# Side-chain swaps in a minibinder against a GNAT acetyltransferase

Our target is a putative GNAT-family acetyltransferase from Aurantimonadaceae.

Target sequence: MTTTVTSLELRQPPERVASPPASDTELSFREIRDIALDAYRTLYRSVGDPHHWTSRILPDDRLDREIHDEATRIFVLLADDIVAGWFELEMRRSLKSARIVHLGIMPAFRGRGLADHLVSKAIVTGFSEGAERLTIETNTLDHPAALPLYRKHGFTPYATRMVQTPAIESVEALAKAHHTPAPTSMVAGDTPR

Starting binder: MSKEQFKMQLEIMMFVAEYAQALSPDEFEKAVKEFIEKNKGKVSEKKKKILLQLAEEKKRRKQ

However plausible they sound, the structures and binding effects here are all computed, not measured.

## 1. p.Glu57Gln

Given p.Glu57Gln, predicted binding stays about level. In the binder's third helix, Glu57 forms a salt bridge with target Arg112. Glutamine holds the same partner through a hydrogen bond, which may explain why the charge seems dispensable. Elsewhere, binder Leu10 loses touch with target Ala39. The starting design remains our incumbent, the best so far.

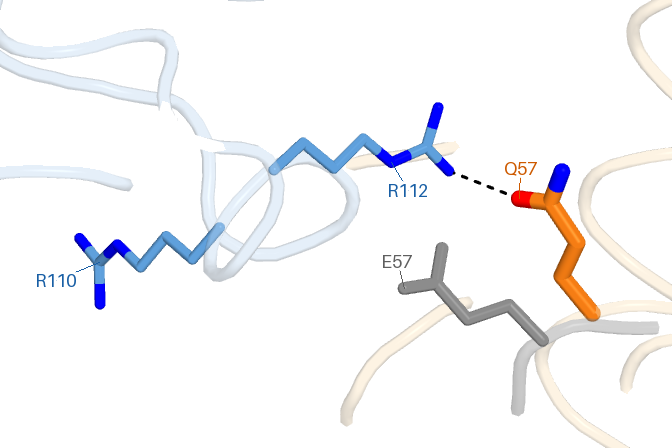
Here is p.Glu57Gln, with the old side chain gray, the new one orange, and target Arg110 and Arg112 blue. These views use one predicted model apiece and draw its polar contacts as dashes; the text goes by what most predictions agree on, which may be fewer bonds.

## 2. p.Gln9Trp

The swap p.Gln9Trp weakens modelled binding. Gln9, in the binder's first helix, lies against target Leu78 and Asp81 and hydrogen-bonds to the Asp81 backbone. With tryptophan, the binder cannot be placed reliably. The large ring may crowd the site, but we have no trustworthy contacts to check.

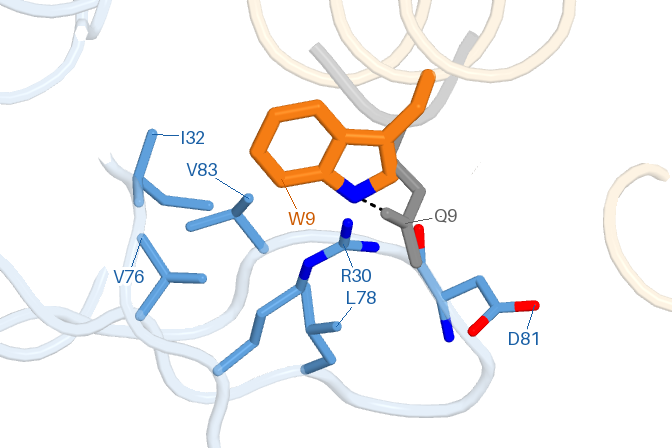
We see p.Gln9Trp among target Arg30, Ile32, Val76, Leu78, Asp81 and Val83.

## 3. p.Ile12Tyr

Put simply, p.Ile12Tyr is expected to make the binder stick less tightly. Its first-helix Ile12 makes a hydrophobic contact with target Ile82, while the tyrosine variant's placement is uncertain. Perhaps a long, polar-tipped aromatic suits that surface poorly.

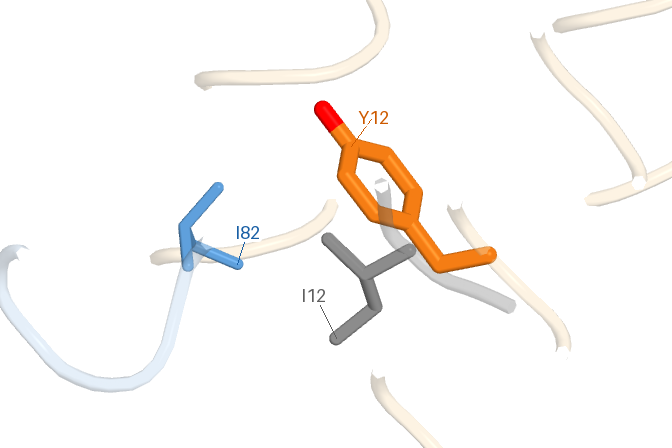
This view shows p.Ile12Tyr beside target Ile82.

## 4. p.Lys49Ser

With p.Lys49Ser, computed binding drops. Lys49, in the binder's third helix, has no consistent partner on the target, and serine yields no dependable model of the complex. The contacts don't explain this one.

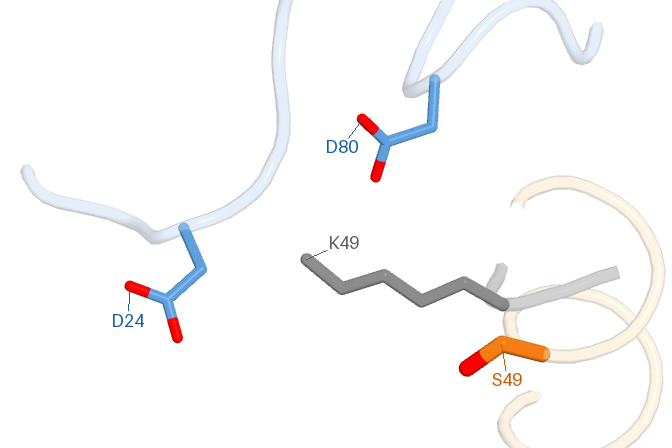
Target Asp24 and Asp80 accompany p.Lys49Ser.

## 5. p.Phe6Glu

This round's swap, p.Phe6Glu, strengthens predicted binding. In the binder's first helix, Phe6 rests against target Arg30 and Ile32. Glutamate keeps the Ile32 contact and forms a salt bridge with Arg30, so pairing the arginine's charge probably helps. Binder Met14 also picks up target Ala39. We carry Glu6 forward in a new incumbent.

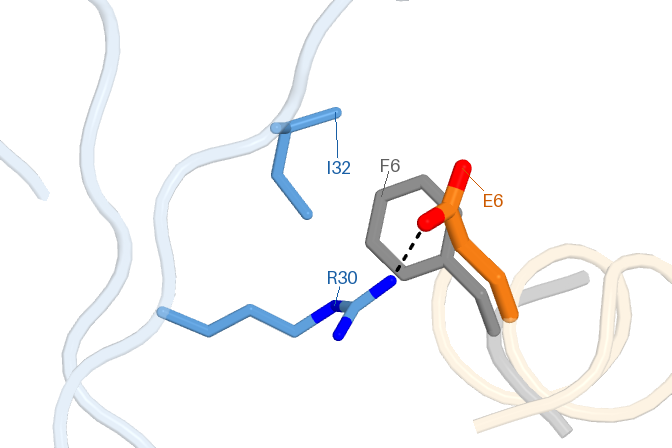
We see p.Phe6Glu beside target Arg30 and Ile32.

## 6. p.Lys47Gln

In short, p.Lys47Gln makes the modelled binder hold on more tightly. Its third-helix Lys47 forms a salt bridge with target Asp81. Glutamine instead hydrogen-bonds to both the side chain and backbone of Asp81, and touches target Ile82. Well-placed neutral bonds may outweigh a charge pair here.

Meanwhile, binder Ser2 gains a backbone hydrogen bond to target Arg30, binder Ile50 reaches target Phe109, and binder Gln9 loses its bond to the Asp81 backbone. Gln47 joins the incumbent.

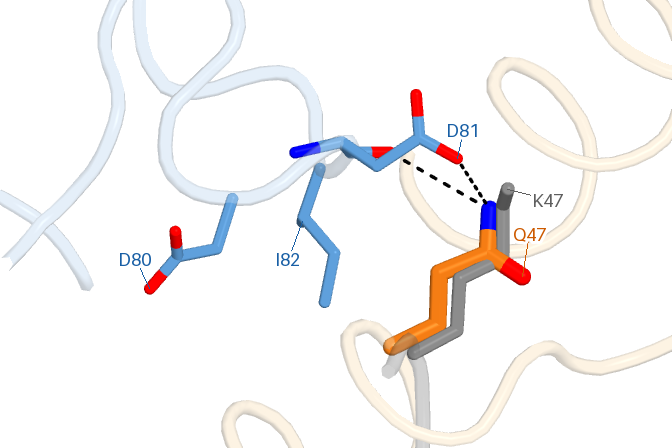
Here is p.Lys47Gln with target Asp80, Asp81 and Ile82.

## 7. p.Gln9Lys

Predicted binding, given p.Gln9Lys, falls. The incumbent's Gln9 touches target Leu78 and hydrogen-bonds to target Asp81. Lysine keeps Leu78 and makes a salt bridge with Asp81. Binder Lys46 also reaches Asp81, while binder Ser2 loses its bond to target Arg30. The bridge may not repay the cost of confining a long, charged side chain.

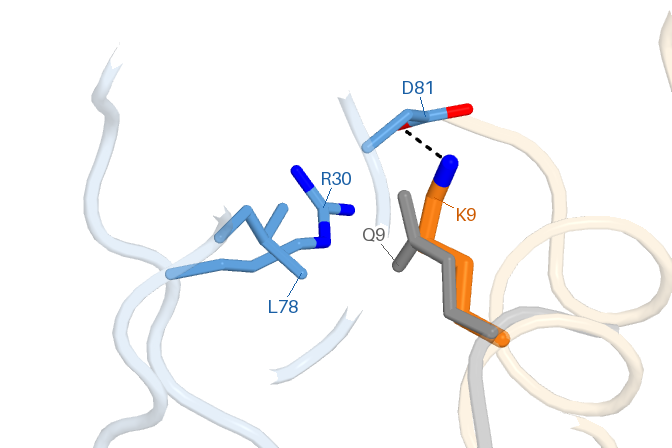
Target Arg30, Leu78 and Asp81 appear around p.Gln9Lys.

## 8. p.Gln9Val

At the same position, p.Gln9Val strengthens computed binding. Valine gives up glutamine's hydrogen bond and only grazes target Leu78, Asp81 and Val83. Binder Ser2 and Glu6 lose some contact with target Arg30, and binder Gln47 loses its bond to the Asp81 side chain.

So the contacts alone don't explain the gain. Since valine beats glutamine, which beats lysine and tryptophan, the site may prefer something small. We keep Val9.

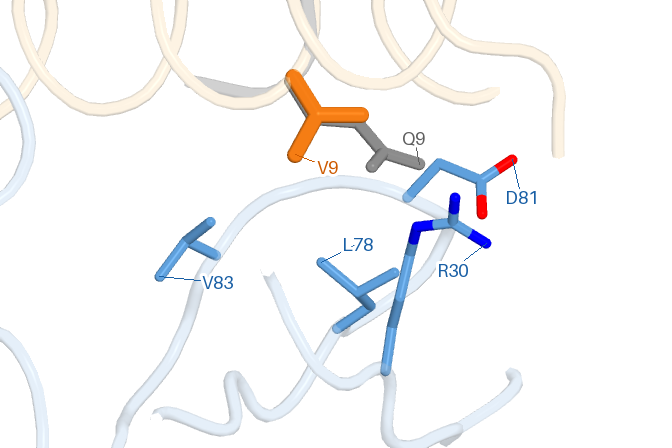
This is p.Gln9Val with target Arg30, Leu78, Asp81 and Val83.

## 9. p.Gln47His

Simply put, p.Gln47His is predicted to loosen the binder's grip. Histidine still touches target Asp81, but loses glutamine's bond to that residue's backbone and its contact with target Ile82. Binder Lys3 gains a bond to the backbone of target Arg33, and binder Gln21 meets target Pro107, apparently without making up the difference.

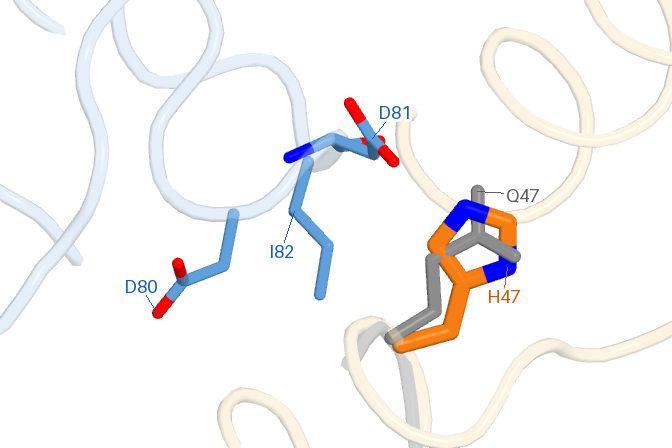
We see p.Gln47His near target Asp80, Asp81 and Ile82.

## 10. p.Gln47Ile

Modelled binding drops with p.Gln47Ile. Isoleucine preserves the packing against target Asp81 and Ile82, and binder Gln21 again meets target Pro107, but the hydrogen bond to the Asp81 backbone disappears. Lysine and histidine lack it too, making that bond the likely source of glutamine's advantage.

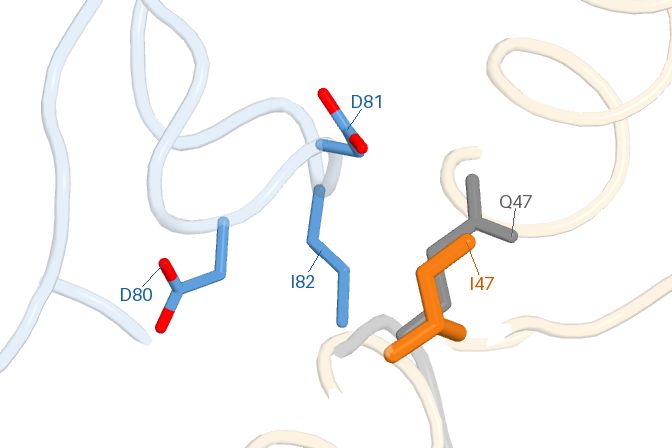
Here p.Gln47Ile appears with target Asp80, Asp81 and Ile82.

## 11. p.Leu23Met

The swap p.Leu23Met leaves predicted binding essentially as is. Neither side chain steadily engages the target from this binder loop. Binder Gln21 and Leu54 gain contacts with target Pro107 and Ala108, respectively, to no clear benefit. The incumbent stands.

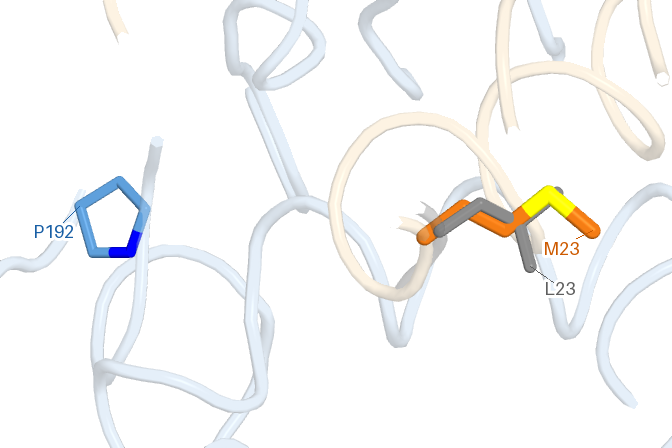
This view shows p.Leu23Met and target Pro192.

## 12. p.Glu11Thr

In plain terms, with p.Glu11Thr the binder is expected to stick much as before. Position 11 lies in its first helix, but neither glutamate nor threonine has a lasting target contact, which fits the outcome. We keep Glu11.

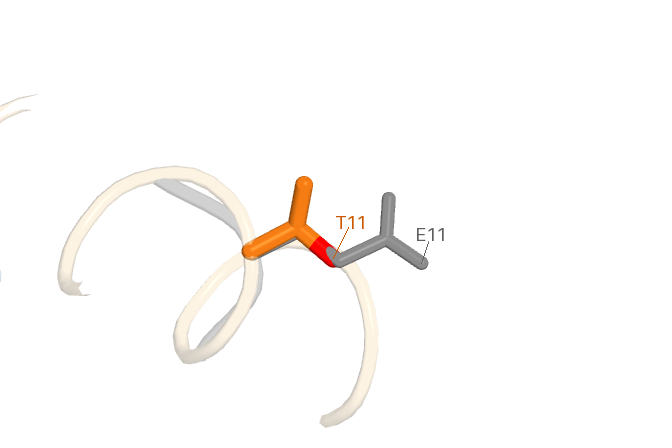
Here is p.Glu11Thr, with no target residue close enough to draw.

## 13. p.Leu51Trp

Given p.Leu51Trp, computed binding drops sharply. Leu51, in the binder's third helix, only brushes target Ile82, and tryptophan makes fuller contact. But look at the neighbours: binder Ile12 loses Ile82, and binder Gln47 loses both its packing and its backbone bond with target Asp81. The bulky ring seems to displace them.

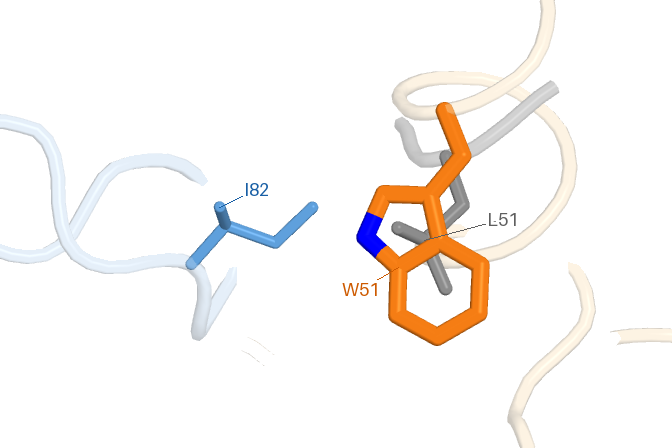
We see p.Leu51Trp next to target Ile82.

## 14. p.Ile50Leu

In this round, p.Ile50Leu strengthens predicted binding. From the binder's third helix, Ile50 contacts target Asp80, Ile82 and Phe109. Leucine retains those and adds target Thr25 and Ala79. It is the same size but branches farther from the backbone, which probably fits this patch better. Binder Gln21 also gains target Pro107, and binder Lys46 gains target Asp81. Leu50 enters the incumbent.

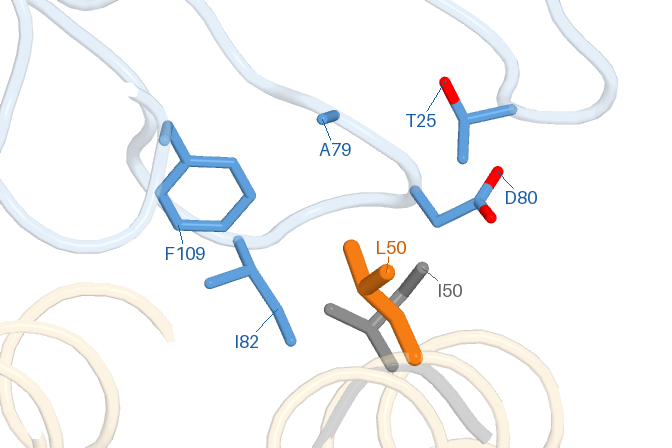
Target Thr25, Ala79, Asp80, Ile82 and Phe109 surround p.Ile50Leu.

## 15. p.Met13Val

Put simply, p.Met13Val makes the modelled binder stick less tightly. Its first-helix Met13 reaches target Ala39, Thr42, Leu43, Val83 and Met106. Valine keeps only Val83, presumably because it is too short to span this largely hydrophobic patch. Met13 stays.

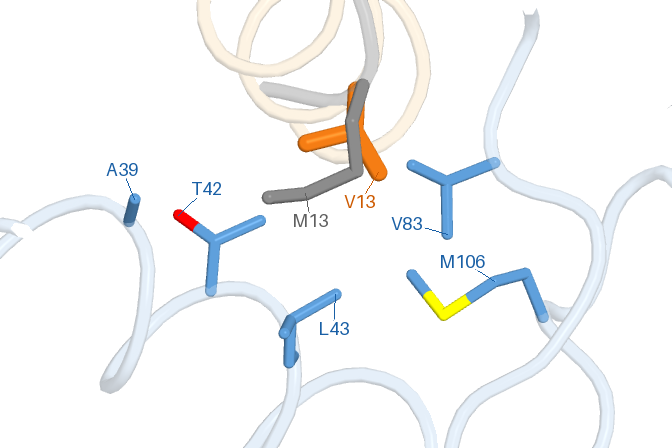
Here is p.Met13Val among target Ala39, Thr42, Leu43, Val83 and Met106.

## What this target wants

The best design carries p.Phe6Glu/p.Gln9Val/p.Lys47Gln/p.Ile50Leu. It is predicted to bind far better than the start, and its interface is modelled with confidence.

Final binder: MSKEQEKMVLEIMMFVAEYAQALSPDEFEKAVKEFIEKNKGKVSEKQKKLLLQLAEEKKRRKQ

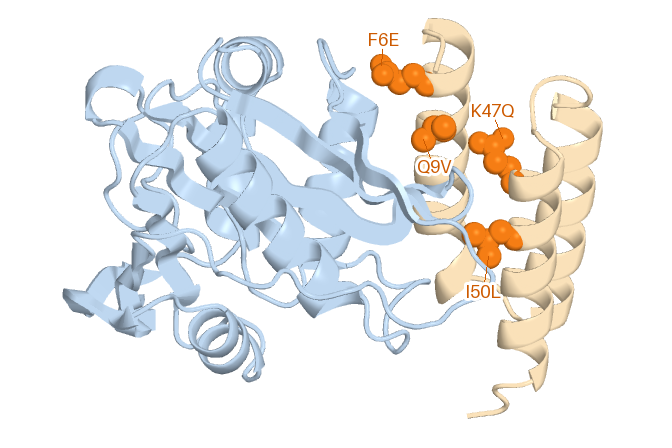
The whole complex shows the target in pale blue, the binder in pale orange, and the changed side chains as orange spheres.

The predictions favor a hydrophobic centre with well-fitted side chains. Binder Ile12, Leu50 and Leu51 gather around target Ile82, binder Leu50 and Leu54 meet target Phe109, and the binder's long Met13 spans the patch from target Ala39 to Met106. Binder Leu10 and Met14 add packing nearby, though no round tests them.

Around that centre, they favor glutamate at binder position 6 for target Arg30, a small valine at 9, and glutamine at 47 to bond with the backbone of target Asp81. Binder position 57 accepts either glutamate or glutamine opposite target Arg112.

They disfavor large aromatics at binder positions 9, 12 and especially 51, a shortened side chain at 13, and, for unclear reasons, serine at 49. They also disfavor lysine at 9 or 47, however inviting a salt bridge with target Asp81 may look.